Scientist: The target is a polyhydroxyalkanoic acid system protein from Planctomycetia: MPGFLTAVDHSLGQAEAQARVSTFLDQVQKQYQDMVSSWSGEWEENELNFELIAMNMKVTGVLEVTEDAVLVGGKIPFAMMMFKGRMENTMREELRKLLA

The starting binder is a nanobody: QVQLVESGGGLVQTGDSLRLSCAASGRTSSIAVMGWFRQAPGKERELVAAIDVEDGRTYYADFAKGRFTISRDNAKNMLYLRMSSLKPEDTAVYYCAALAYEYDGDRRRWHFYWGQGTQVTVSS

Predicted structure:
């Protein structure tokens, strides 16, 4: 079961960064509806545990917002391992735009 | 609840080797992935290497391939990073990280755990 870890720095502080991430996640299924069929997530303090269904496969993970970074990690189905690099790059790019 | 404590940082010279250690304690059976990140002054925190705890599969950043080796001693709950052929650009605070998949009541949730970091300084 392949794991992934990535991070994106920001200078917003935790509260502002978390607010932006939360707002983006409210719209992620609509924005990526061709690839994401469902999405759910739940915050506990600064950690968001999420589950999404993409290409009929389940991805689970956690996003952590700190004062200077957003970190994402989780597990992907083995069948999606060839897309791991693209997934990480896309996620990183979206987060960089969001947290700029 | 996982605690991570790094050790092994220090001042070394270009070309030296150094081994970082990270002791994990607490609910260590729930750890699914461990890894090392680093952050140099004025730079983004970046992944160095990660290891899947279950199958031992490893992942390295491009700058680390061929010079750094991540490994884990399951019996001791120790994560290691052996760094060789060190360069001044490897100067950074190195952080141990763990990603755990734990039961919280009736559900399973992911949690990040971080160490406080250990400084590595590579002089010319």
């Amino acid at each position: 079961m392949p794991g992934f870890l990535t991070a994106v720095d920001h200078s917003l502080g935790q509260a502002e960064a978390q607010a932006r991430v939360s707002t983006f996640l409210d719209q992620v299924q609509k924005q990526y509806q061709d690839m994401v069929s469902s999405w759910s997530g739940e915050w506990e303090e600064n950690e968001l545990n999420f589950e999404l269904i993409a290409m009929n496969m389940k991805v689970t993970g956690v996003l952590e917002v700190t004062e200077d970074a957003v970190l994402v990690g989780g597990k992907i189905p083995f069948a999606m391992m060839m897309f791991k690099g693209r997934m990480e790059n896309t996620m990183r790019e979206e987060l960089r735009k969001l947290l700029a | 609840q996982v605690q991570l404590v790094e050790s092994g940082g220090g001042l070394v010279q270009t070309g030296d080797s150094l081994r970082l250690s990270c002791a994990a304690s607490g609910r260590t059976s729930s750890i699914a992935v461990m890894g090392w990140f680093r952050q140099a002054p004025g730079k983004e925190r970046e992944l160095v290497a990660a290891i899947d705890v279950e199958d031992g599969r490893t992942y390295y950043a491009d700058f680390a391939k061929g010079r750094f080796t991540i490994s884990r001693d399951n019996a001791k709950n120790m994560l290691y990073l052996r760094m060789s052929s060190l360069k001044p650009e490897d100067t950074a605070v190195y952080y141990c990280a763990a990603l755990a998949y734990e039961y919280d009541g009736d559900r399973r949730r992911w949690h990040f755990y971080w160490g406080q970091g250990t400084q590595v300084t590579v002089s010319s």

Where does it sit?

Colleague: Mostly on the target's strands, across a hydrophobic patch of L5, V62 and L71, with the acidic E42, E44 and E47 nearby and helical M81 contacting CDR2. Numbering runs sequentially along each chain, without an antibody scheme. Every structure and verdict on binding here is computed, not measured.

Scientist: The first round tries R57Q in the binder's CDR2. What happens?

Colleague: Predicted affinity is essentially unchanged, so the starting design remains the running best. Arginine lies against the target's M81, while glutamine only grazes M81 and P2. That suggests the positive charge contributes little here.

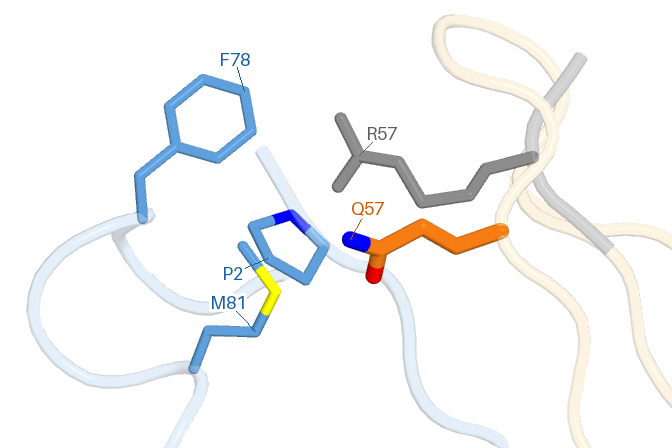
R57Q beside target P2, F78 and M81, with the old side chain gray, the new one orange and target residues blue. In every panel, a dashed line is a polar contact in that particular model; some don't hold up in repeat predictions, and the text doesn't count them.

Scientist: What about W110Y, in CDR3?

Colleague: Predicted affinity is much higher, and this becomes the running best. Tyrosine keeps the backbone hydrogen bond to the target's N49 and the packing on T60, G61 and V62, but gives up tryptophan's hydrogen bond to T60 and its contacts with G74 and K75. Elsewhere, binder R45 gains a salt bridge to target D9. The smaller ring may seat better, though the contacts don't fully explain the gain.

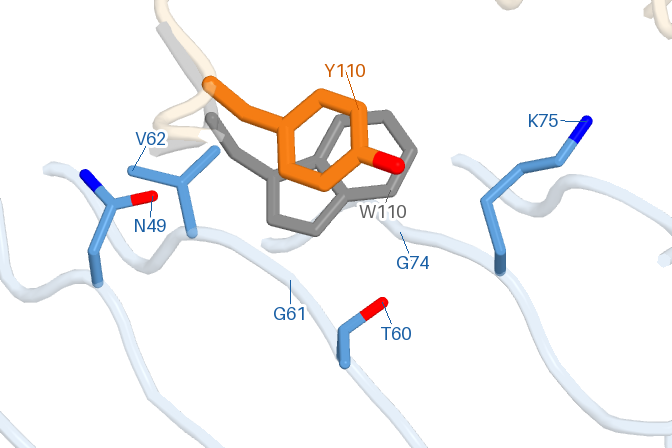
W110Y with target N49, T60, G61, V62, G74 and K75.

Scientist: And D52H, in CDR2?

Colleague: It gives far lower predicted affinity, with no reliable placement of the binder. Aspartate forms a salt bridge with the target's K75 and a hydrogen bond to the G3 backbone. Histidine is bulkier and lacks the negative charge, so it probably cannot preserve that arrangement. D52 stays.

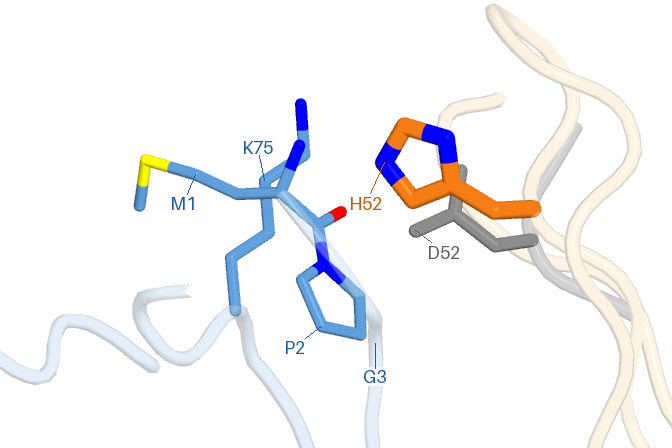
D52H with target M1, P2, G3 and K75.

Scientist: How does G35K in CDR1 fare together with Y110K and F112R in CDR3?

Colleague: Predicted affinity is far lower, and the binding mode becomes uncertain. In the running best, G35 skims the target's L5, Y110 covers T60 through V62, and F112 rests on a patch including V62, L71 and V72. Burying three positive charges on these largely nonpolar surfaces is plausibly costly, but no single replacement can be blamed.

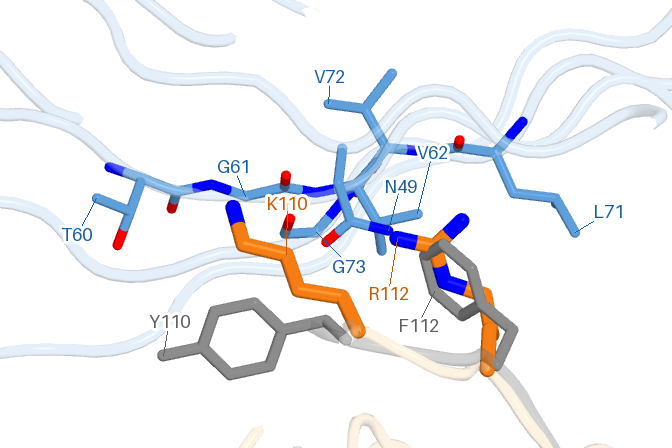
F112R and Y110K laid onto the earlier design's pose, with target N49, T60, V62, L71 and V72.

Scientist: What does R109K do in CDR3?

Colleague: Predicted affinity holds level, and R109 is kept. Arginine forms salt bridges with the target's E42 and E44. Lysine retains the one to E44 and still leans on N49, so one bridge appears sufficient.

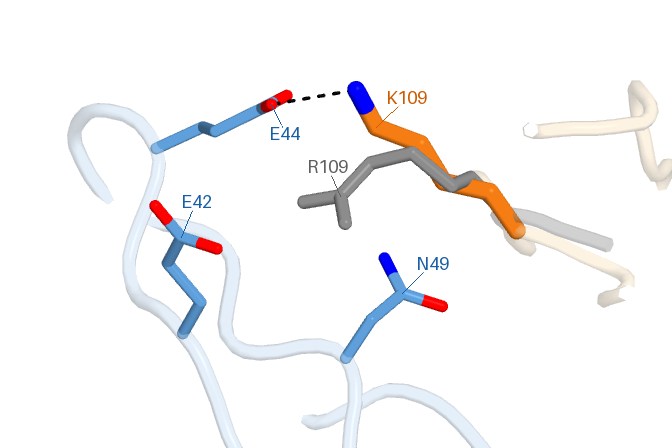
R109K with target E42, E44 and N49.

Scientist: Suppose the replacement is Y110Q?

Colleague: Then predicted affinity is much lower, and no dependable complex emerges. Glutamine is polar and flexible, and probably a poor substitute for a flat ring lying over the target's T60, G61 and V62.

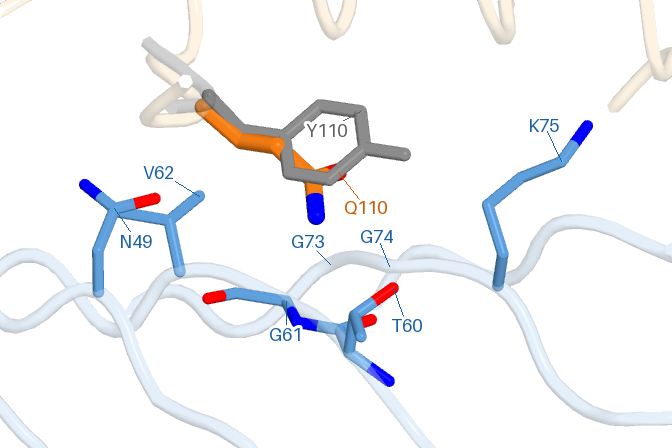
Y110Q laid onto the earlier design's pose, with target N49, T60, G61 and V62.

Scientist: And Y110F?

Colleague: Far lower predicted affinity again, without a trustworthy pose, so Y110 stays. Only the hydroxyl is removed, which suggests it matters. Yet tyrosine's hydrogen bond to the target's N49 is a backbone one, and the contacts don't explain so large a loss.

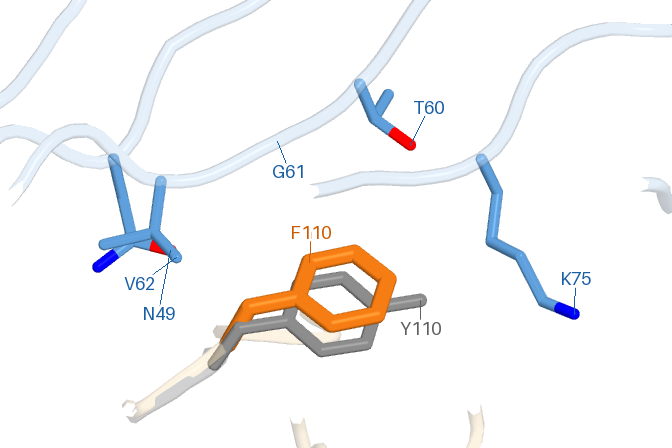
Y110F with target N49, T60, G61, V62 and K75.

Scientist: What comes of F112L?

Colleague: Predicted affinity is higher, making this the running best. Phenylalanine touches the target's L5, V62, E64, L71, V72 and G73. Leucine keeps just V62, L71 and V72, while binder Y110 picks up contact with target K75. A more compact hydrophobic side chain may fit this patch more comfortably.

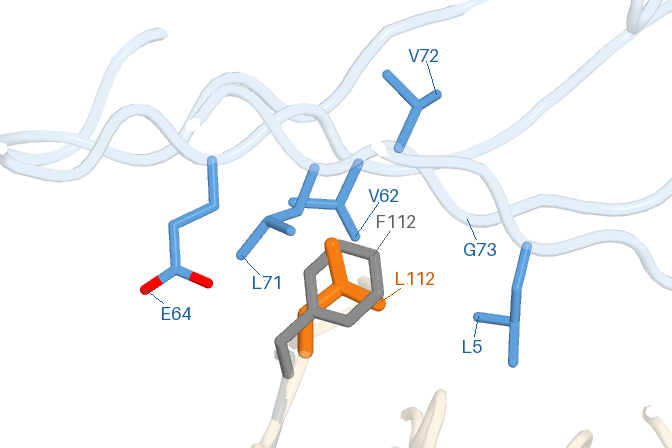
F112L with target L5, V62, E64, L71, V72 and G73.

Scientist: How about L112R?

Colleague: That leaves predicted affinity much lower, and L112 is retained. Arginine reaches the target's L5 and L71 but loses V62 and V72, and it forms no salt bridge. An unpaired charge on a greasy surface is the likely cost.

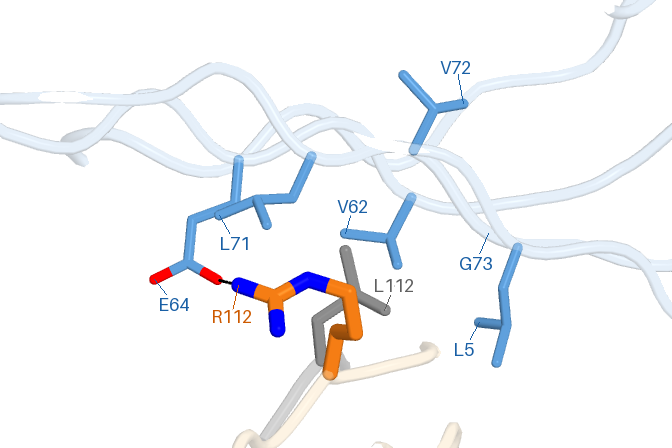
L112R with target L5, V62, L71 and V72.

Scientist: This round combines A32V and V33I in CDR1 with D55Y in CDR2. The result?

Colleague: Predicted affinity is far lower, and none is kept. V32 loses alanine's faint contact with the target's K75. I33 adds target F4 to G3 and L5, and Y55 settles on F78, where aspartate only brushed P2. Meanwhile, binder Y110 loses target T60. The added bulk may shift the binder, but the effects can't be separated.

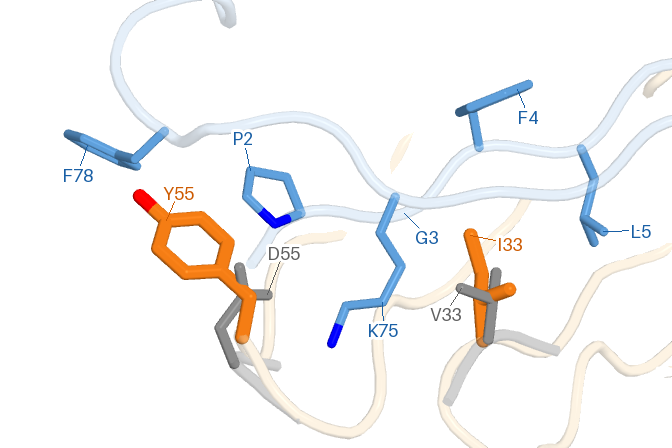
V33I and D55Y with target P2, G3, F4, L5 and F78.

Scientist: What if Y110W restores tryptophan, now alongside L112?

Colleague: Predicted affinity is lower, so tyrosine remains. Both rings contact the same target residues: N49, T60, G61, V62 and K75. Binder D104 now comes near the target's E44, a possible repulsion, but binder R109 gains a hydrogen bond. The contacts offer no clear reason for the preference.

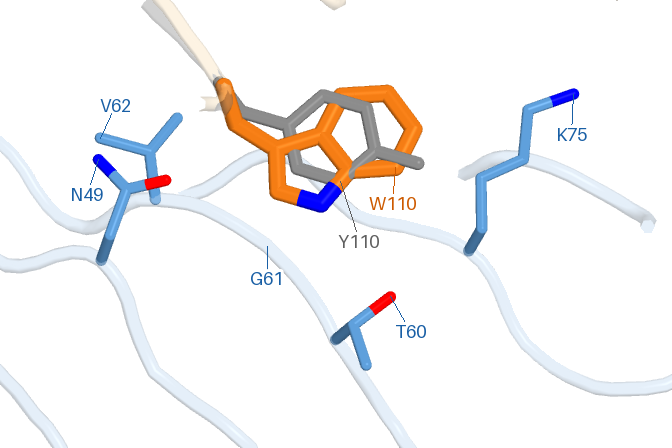
Y110W with target N49, T60, G61, V62 and K75.

Scientist: And V33L with Y110L and H111S?

Colleague: The combination has lower predicted affinity and is set aside. L33 adds contact with the target's F4. L110 keeps N49, G61 and V62 but loses T60 and K75, and S111 lacks histidine's hydrogen bond to target E47. The thinner CDR3 contact could account for the decline, though no replacement is isolated.

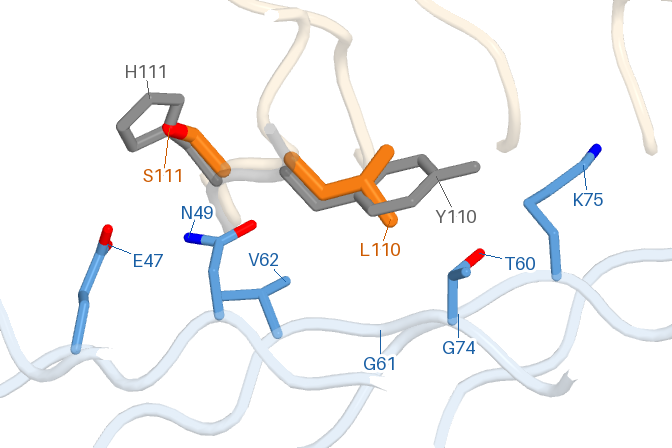
Y110L and H111S with target E47, N49, T60, V62 and K75.

Scientist: What about D55I, L99Y and Y110V together?

Colleague: Predicted affinity ends up much lower, with no convincing docked arrangement. In the running best, D55 barely reaches the target's P2, and CDR3's L99 lies against G73 and G74. Tyrosine might crowd that glycine surface, and valine at 110 might cover too little of T60 through V62. The cause is unresolved, and all three are dropped.

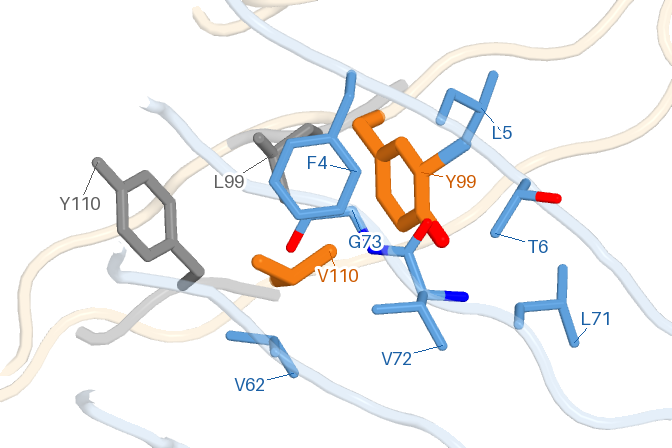
Y110V and L99Y with target L5, V62, L71, V72 and G73.

Scientist: How does A50V do in CDR2?

Colleague: Predicted affinity is about the same, so the running best stands. Alanine makes no consistent contact, whereas valine reaches the target's L5. There seems to be room for it, but the extra packing brings no evident benefit alone.

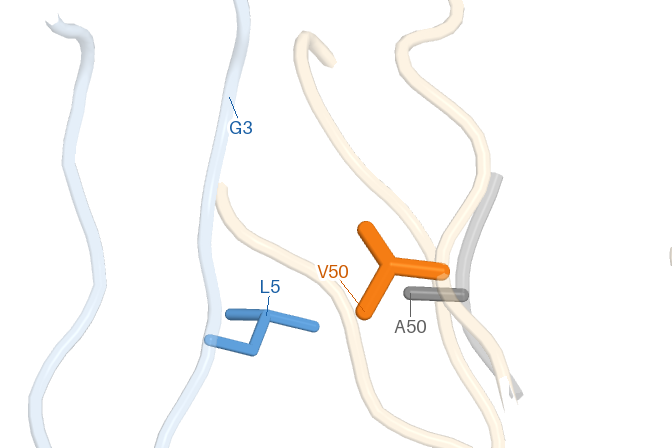
A50V with target G3 and L5.

Scientist: And M34L in CDR1?

Colleague: There is no appreciable change in predicted affinity, and M34 stays. Both side chains make only glancing contact with the target's L5, consistent with a minor role at the interface.

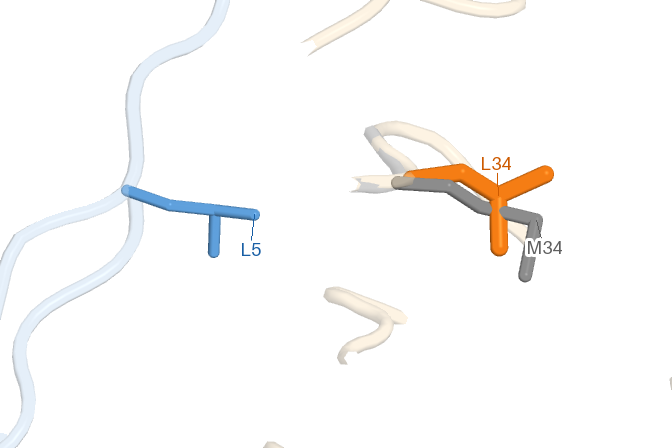
M34L with target L5.

Scientist: What happens with A50V, R57Y and Y59D, all in CDR2?

Colleague: Predicted affinity is higher, and all three enter the running best. V50 again meets the target's L5. Y57 extends arginine's contact with M81 to P2 and K84. D59 turns tyrosine's packing on K84 into a salt bridge, though it also sits near the target's negative E88. Binder D55 gains a hydrogen bond to the target's M1 backbone. Since A50V alone is neutral, the gain probably involves 57 or 59, but neither can be credited individually.

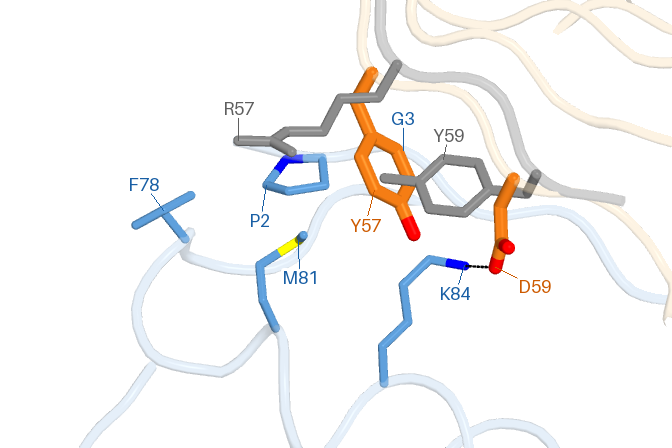
R57Y and Y59D with target P2, F78, M81 and K84.

Scientist: Which design is best overall?

Colleague: That one, carrying A50V, R57Y, Y59D, W110Y and F112L. Its modelled interface is confident, and its predicted affinity is much higher than the starting design's.

Its sequence is: QVQLVESGGGLVQTGDSLRLSCAASGRTSSIAVMGWFRQAPGKERELVAVIDVEDGYTDYADFAKGRFTISRDNAKNMLYLRMSSLKPEDTAVYYCAALAYEYDGDRRRYHLYWGQGTQVTVSS

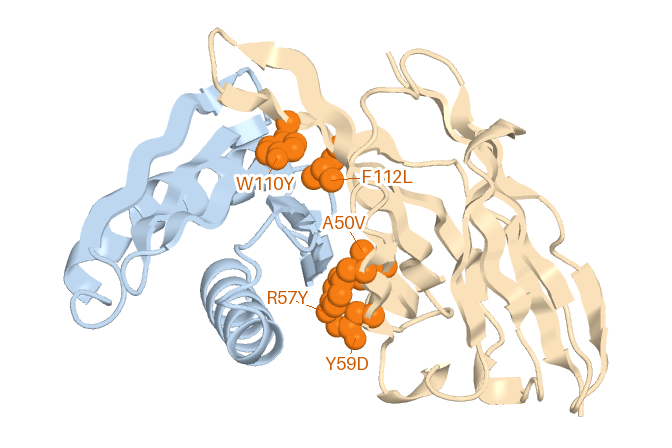
The final complex, with the target pale blue, the binder pale orange and side chains differing from the start as orange spheres.

Scientist: So what does this target want from a binder?

Colleague: In CDR3, the predictions favor tyrosine at 110 over the target's T60, G61 and V62, and a compact hydrophobic leucine at 112 against V62, L71 and V72. At 109, either arginine or lysine serves opposite the target's acidic E44. Binder L99 and H111 also make contacts, but neither is tested alone.

In CDR2, they favor aspartate at 52, paired with the target's K75 and the G3 backbone. They also favor V50, Y57 and D59 as a set, supplying packing on target L5 and M81 and a negative partner for K84.

They argue against a positive charge at 112, histidine at 52, and exchanging Y110 for glutamine, tryptophan or even phenylalanine. Extra contact is no guarantee either: both single replacements that raise predicted affinity use a smaller side chain that touches less of the target.